The starting design was a 72-residue, arginine-rich minibinder, with two helices joined by a short loop, and the modelling found no convincing way for it to sit on its target, arsenate reductase from Stagnihabitans tardus. All structures and outcomes here were computed, and no affinity was measured.

Target sequence: MTILGLSTCDTTKLALKTLTQKGIEARLRDIRAEPLSDQEIDRIVMEFGDRAVNKQSTTYRSFSAFLRESEPEAQIKAQAAVMKRPVITDGTTWTLGWTPETEARWS

Starting binder sequence: NPPAADADDPDTPAGRAAALAQRLYNLRKVRIILRYYRRQARRGPPGRRRRYRLRYIRSRRIYLRLRREVAQ

Predicted complex (target, then binder):
Amino acid sequence: MTILGLSTCDTTKLALKTLTQKGIEARLRDIRAEPLSDQEIDRIVMEFGDRAVNKQSTTYRSFSAFLRESEPEAQIKAQAAVMKRPVITDGTTWTLGWTPETEARWS
Amino acid sequence: NPPAADADDPDTPAGRAAALAQRLYNLRKVRIILRYYRRQARRGPPGRRRRYRLRYIRSRRIYLRLRREVAQ
């Protein structure tokens, strides 16, 4: 199972720490170091829609009008840091964020 | 850095340089999106290829307009 996020993101690190403490094998994939593929971006937006984009982030607020009006796929492709983190997947199941519901799903 | 204050004024050399740099940055981001839409239209999910082709056509028109504005 893979945790997609940033190594500097507190929520992403908490997800990795919690799953590891439960003896569950999980790998943190830093999406700056290992960028999302076109297929992965498409799948994430198919699963979560606009929820995949953190419109409250400083990254999003720095967007030009063109980028701000663009679809979520294009926004994430242009600037991966705008994606909400973590995204967790085993290739079949995909979840967004770290909540009690998400933790129950991966435990 | 205090020197950035002149960059906020478009009537100064520093302000004009900053505005050009911002336009070039935006143009680069549009090009990334164009290439993504093109790839998805060609090799993306079969049920979504037409949608990405239409997005490519629209974004290409925007890209060409923005490129002309940078050249002026």

Each variant was made from, and compared with, the parent sequence, meaning the best design up to that point. All changes were in the binder.

R39Y, in the first helix, was expected to reduce affinity. It traded a positive charge for an aromatic ring, but neither version settled on the target, so there were no reliable contacts to explain the result.

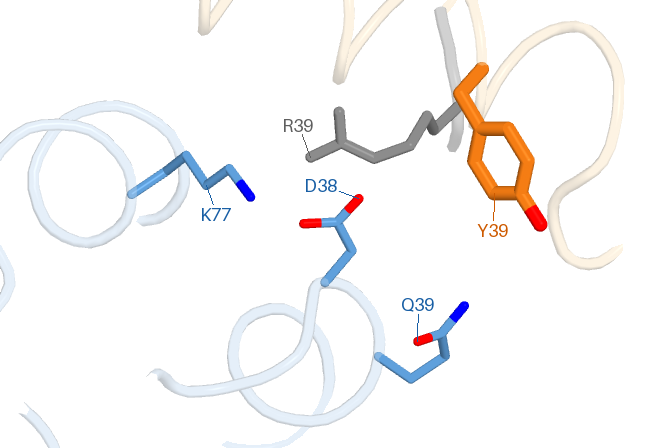
R39Y is shown with the old side chain in gray, the new one in orange, and target residues D38, Q39 and K77 in blue. Only one of the repeated predictions is pictured each time, with dashes for its possible hydrogen bonds; the discussion ignores those that don't recur across predictions.

With R48A in the loop and R58L in the second helix, predicted affinity fell. The binder's placement remained uncertain, and the effects of removing the two arginines could not be separated.

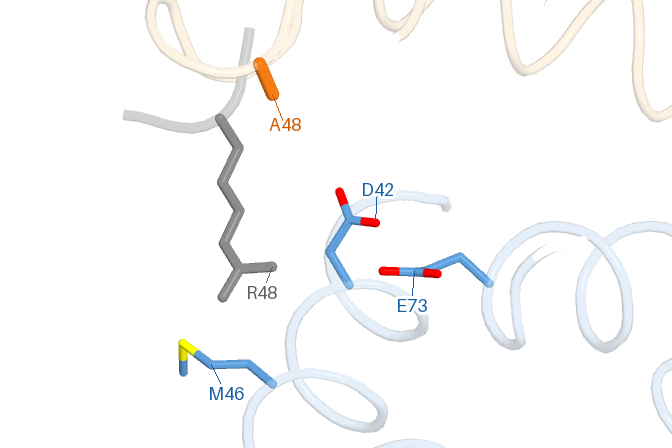
R48A is shown with target residues D42, M46 and E73.

K29N, in the first helix, raised predicted affinity sharply. The binder now took up a defined position, with N29 lying against target L67 and A78 and hydrogen bonding to target Q79. A short, neutral amide probably suited this partly nonpolar spot better than a long, charged lysine, fitting close to the surface while still offering a polar partner. This variant became the parent sequence.

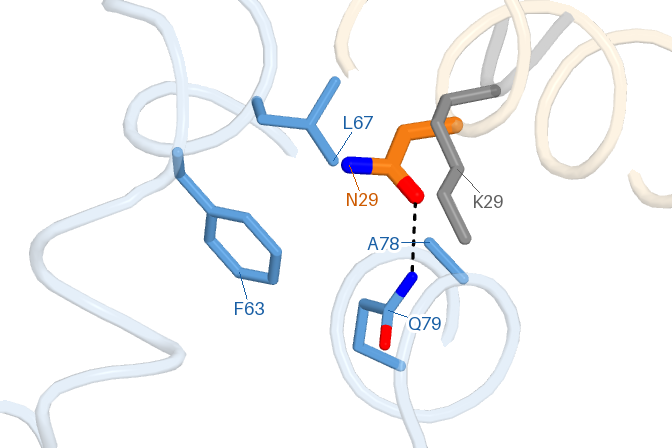
K29N is shown with target residues F63, L67, A78 and Q79.

R23Y, earlier in the same helix, was expected to reduce affinity greatly. Neither side chain made lasting contact with the target. Elsewhere, binder N26 gained a hydrogen bond to the backbone of target S64, and binder R58 came away from target F66. That suggested a shift in seating, but did not clearly account for so large a loss.

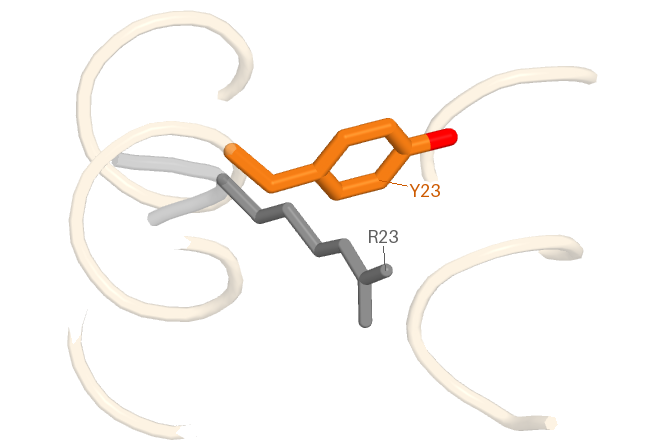
R23Y is shown, with no target residue near enough to be drawn.

Combining Y25N and R39N in the first helix sent predicted affinity steeply down. Y25 had rested against target S62 and Q79 and hydrogen bonded to S62, whereas the shorter asparagine engaged neither. R39 had formed a salt bridge with target D38, albeit near the like charge of target K77, and N39 only grazed D38. Contacts with target A78, A74 and F66 were lost too. Either shortened side chain could have been responsible.

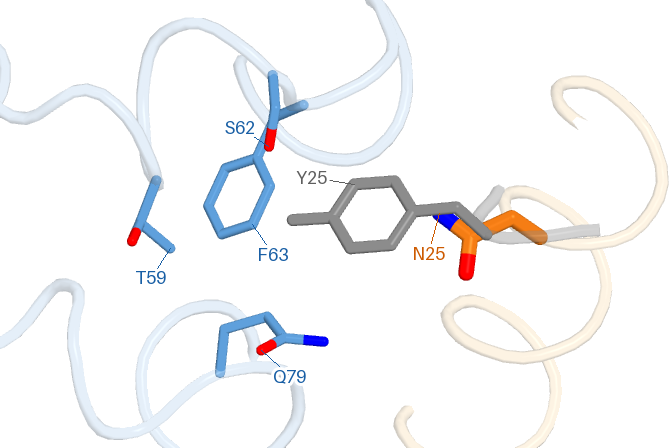
Y25N is shown with target residues T59, S62, F63 and Q79.

For N29V, the fall in predicted affinity was large. Valine still touched target L67, but lost A78 and could not make the side-chain hydrogen bond to Q79. Binder Y25 also left target S62 and bonded to Q79 instead. Since this was a single change, it argued that small size alone was not enough at position 29, and that the shape and polarity of the amide mattered.

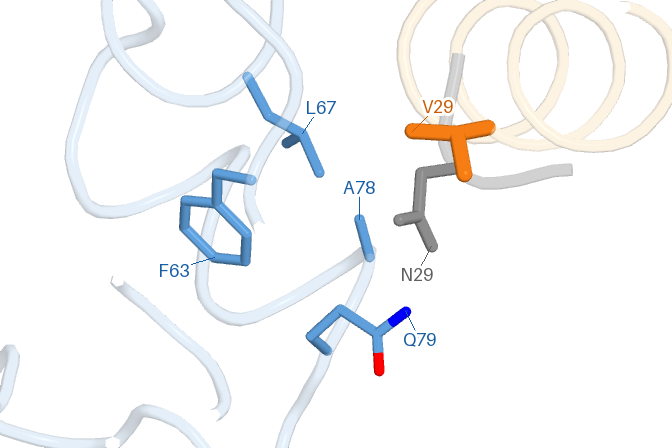
N29V is shown with target residues F63, L67, A78 and Q79.

R58T left predicted affinity essentially unchanged. The arginine had lain against target F66 and formed a salt bridge with target E69, while threonine only brushed F66, which binder I33 now contacted. The salt bridge seemed dispensable, perhaps because exposed charges gain little by pairing when water already solvates them well. The parent sequence stayed as it was.

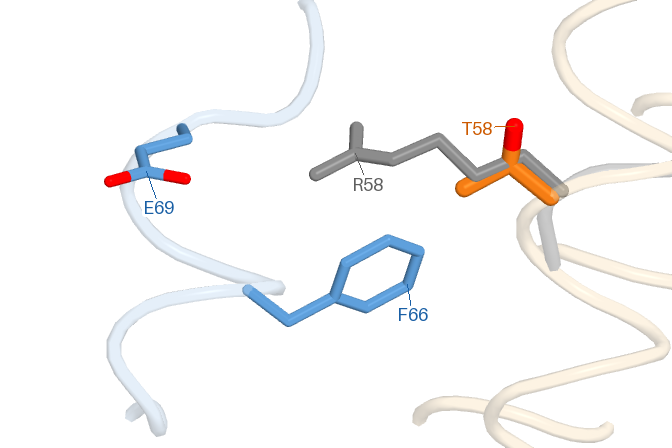
R58T is shown with target residues F66 and E69.

I32V, in the first helix, made little difference to predicted affinity. Valine met target K77 and A78 just as isoleucine had. Both side chains branch at the beta carbon, and the extra carbon of isoleucine apparently added little. The change was not kept.

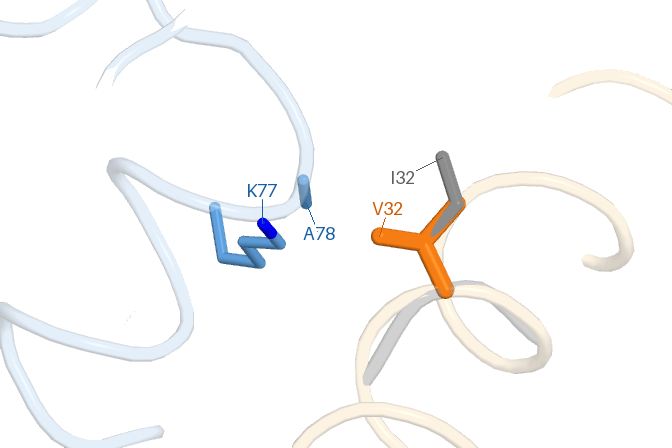
I32V is shown with target residues K77 and A78.

Together, N26D in the first helix and R58A in the second were expected to enhance affinity. Position 26 remained peripheral, going from glancing contact with target S62 and S64 to S64 alone. A58 gave up the E69 salt bridge and most of the contact with F66. Meanwhile binder I33 reached target F66, and binder Y37 settled against target E71 and hydrogen bonded to its backbone, although Y25 lost target Q79 and I33 lost target A78. The gain may have come from this reseating, but could not be assigned to either change. Both entered the parent sequence.

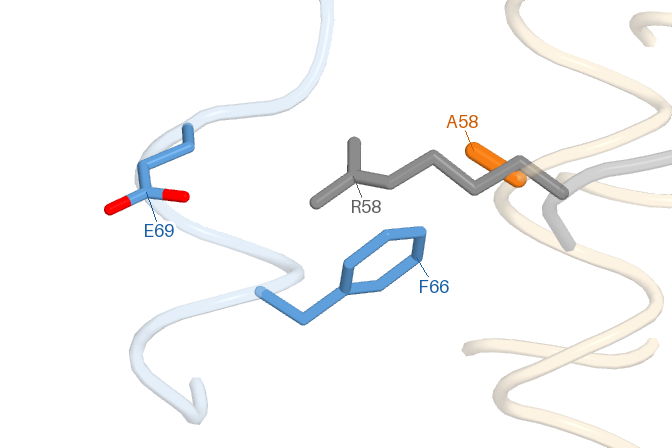
R58A is shown with target residues F66 and E69.

Pairing I32L with A58R lowered predicted affinity substantially. Leucine kept target A78 but lost K77, and the restored arginine found no lasting partner. Binder I33 left target F66, Y36 left target A74, and Y37 lost its bond to the E71 backbone, undoing much of the previous rearrangement. Leucine's different branching may have fitted poorly, though the arginine could also have contributed.

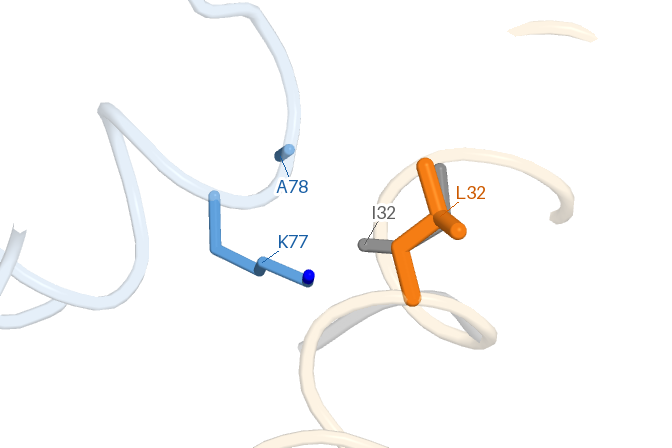
I32L is shown with target residues K77 and A78.

When L24R and Y36F were made in the first helix, predicted affinity rose. Position 24 had no persistent target contact before or after. F36 retained the tyrosine's contacts with target D38, E73, A74 and K77, losing only the hydrogen bond to D42. The ring, lying against alanine and probably the carbon portions of the charged side chains, thus appeared more useful than the hydroxyl. R24 might still have helped through helix stability or attraction to this acidic surface. Both changes were carried forward.

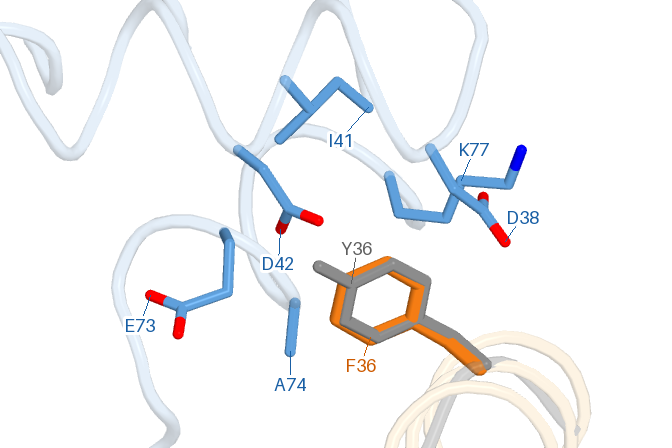
Y36F is shown with target residues D38, I41, D42, E73, A74 and K77.

N29L with I33R, also in the first helix, brought a large drop in predicted affinity, and the binder no longer had a dependable position. The variant removed the amide that bonded to target Q79 and put a charge in place of the isoleucine that had nestled among target F66, L67 and A74. Either could plausibly have unseated the helix.

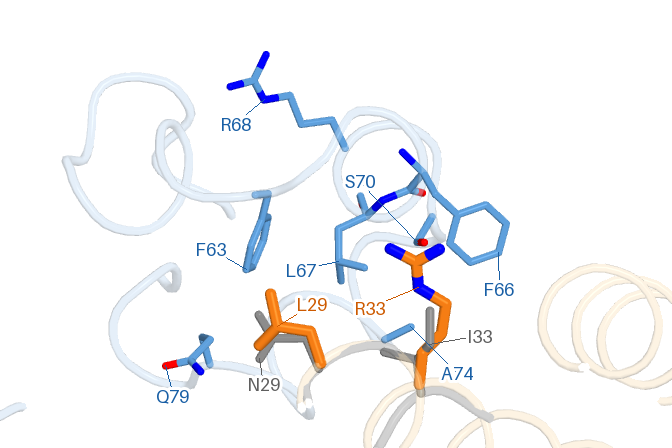
I33R and N29L are shown laid onto the parent sequence's pose, with target residues including F66, L67, A74 and Q79.

Predicted affinity held roughly level when I32V was combined with Y52F in the second helix. Valine again preserved the contacts with target K77 and A78. F52 lost the tyrosine's hydrogen bond to target E73 but stayed against that residue and also touched E71, as did binder R51. The hydroxyl looked expendable while the ring remained. Neither change was adopted.

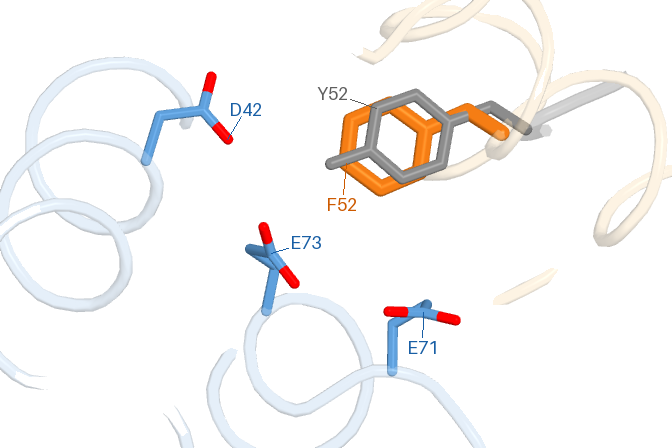
Y52F is shown with target residues D42, E71 and E73.

D26S and F36V together were expected to reduce affinity markedly. S26 lost the faint contact with target S64, and V36 reached target E73 and A74 but no longer D38 or K77. Further along, the hydrogen bonds from binder Y25 to target S62 and from N29 to Q79 disappeared, though Y25 picked up Q79. Valine was probably too small to cover the ring's footprint, but its effect was not isolated.

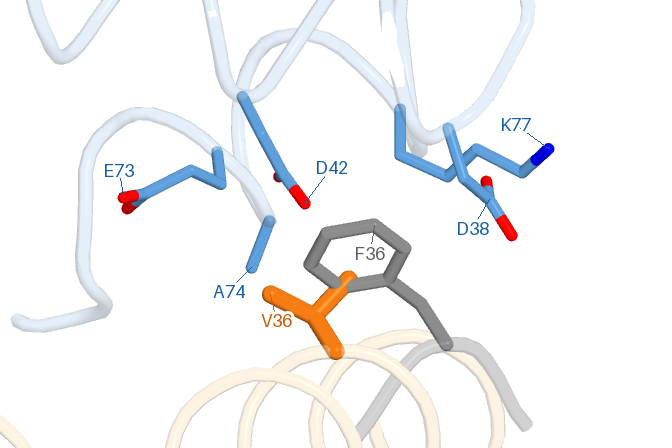
F36V is shown with target residues D38, D42, E73, A74 and K77.

The variant carrying I32R and F36Y showed a steep decline in predicted affinity. R32 touched target A78 and hydrogen bonded to its backbone, but lost K77, whose positive charge may have repelled it. Y36 recovered the bond to target D42 and lost A74. Binder Y37 detached from target E71, and Y52 lost its bond to E73. The new hydrogen bonds evidently did not compensate, whichever change did more harm.

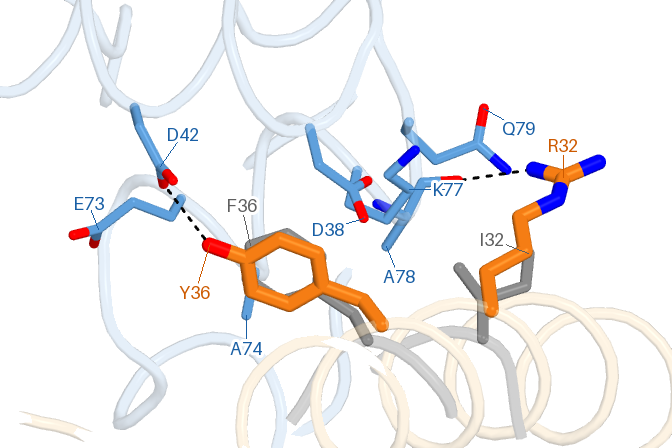
F36Y and I32R are shown with target residues including D42, A74, K77 and A78.

With V30A in the first helix and R48L in the loop, predicted affinity fell a long way. Alanine still touched target F66, but leucine lost the arginine's salt bridges to target E71 and E73. Binder Y52 also moved from E73 to hydrogen bond with target D42. Removing a positive charge beside these glutamates seemed the likelier cause, although a smaller side chain against F66 may have cost something too.

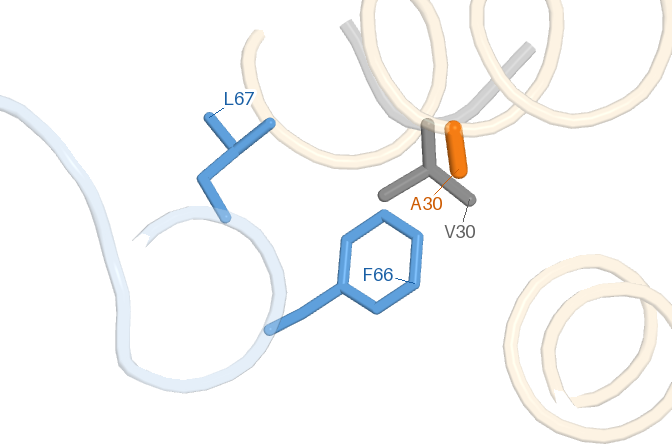
V30A is shown with target residues F66 and L67.

F36L plus R51A, the latter in the second helix, was expected to reduce affinity considerably. Leucine held target D38 and K77 but lost E73 and A74, the reverse of what valine had done. A51 could not replace the arginine's salt bridge to target E71, and binder Y37 and Y52 lost their hydrogen bonds to E71 and E73. Reduced coverage and lost charge may both have loosened this end of the interface.

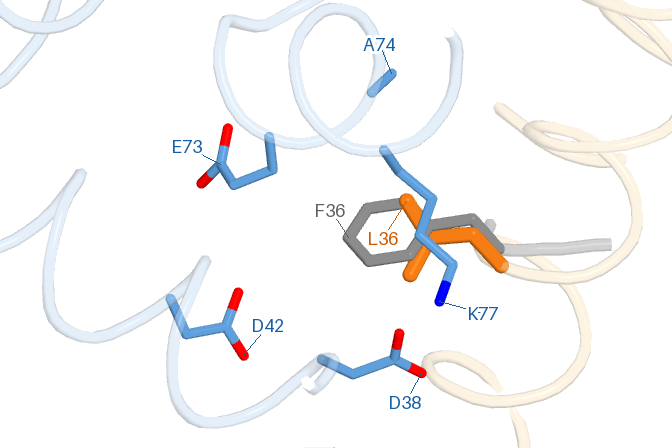
F36L is shown with target residues D38, D42, E73, A74 and K77.

R28S, in the first helix, had no appreciable effect on predicted affinity. Neither residue engaged the target consistently, so the arginine probably contributed little. The parent sequence was retained.

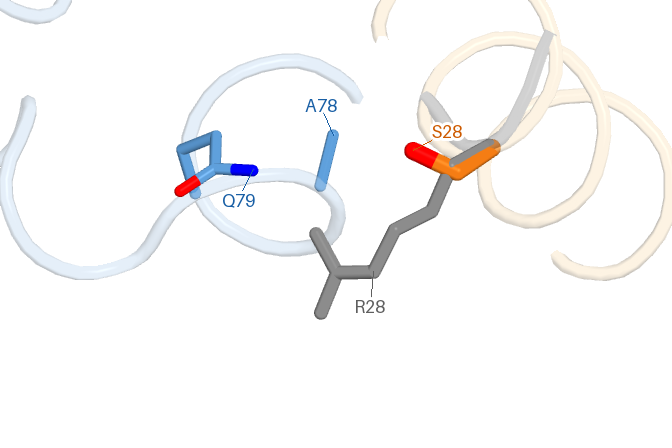
R28S is shown with target residues A78 and Q79.

The best design overall carried L24R, N26D, K29N, Y36F and R58A. It had a confidently modelled interface and much higher predicted affinity than the starting design.

Final binder sequence: NPPAADADDPDTPAGRAAALAQRRYDLRNVRIILRFYRRQARRGPPGRRRRYRLRYIASRRIYLRLRREVAQ

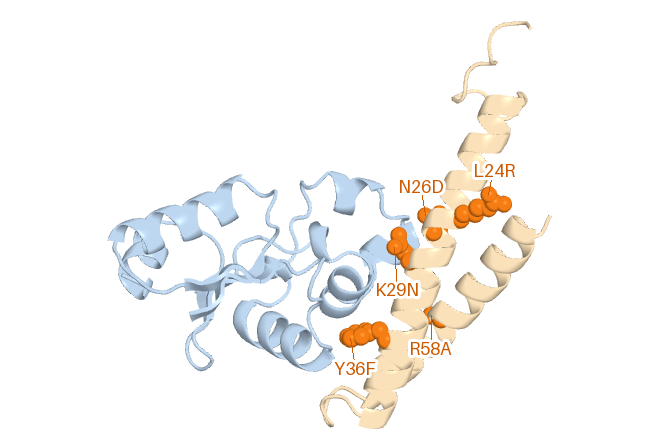
The whole final complex is shown with the target in pale blue, the binder in pale orange, and side chains that differ from the start as orange spheres.

The predictions favored a helix laid across the target's nonpolar F66, L67, A74 and A78, anchored by polar contacts at either end. The firmest evidence was for asparagine at binder position 29, bonding to target Q79, where both lysine and valine fared much worse. Beside it, V30 and I33 supplied nonpolar contact with target F66, supported by S59 and I62 from the second helix, and position 32 accepted isoleucine or valine against target K77 and A78.

The remaining preferences rested largely on paired changes and on the modelled contacts. They pointed to phenylalanine at binder position 36, spanning target D38, E73, A74 and K77, and to tyrosines at 25 and 37, bonding to target S62 and the E71 backbone. Position 52 accepted either tyrosine or phenylalanine. The acidic edge of the site was matched by binder R48, R51 and R55 around target E71 and E73, and by R39 at target D38, while the arginines at 28 and 58 could be spared.

The predictions argued against long, positive side chains at binder positions 29, 32 and 33, against leucine at 32, against shrinking the rings at 25 and 36, and against removing the arginines that faced target E71 and E73. They also disfavored tyrosine at 23, even though that position lay outside the interface.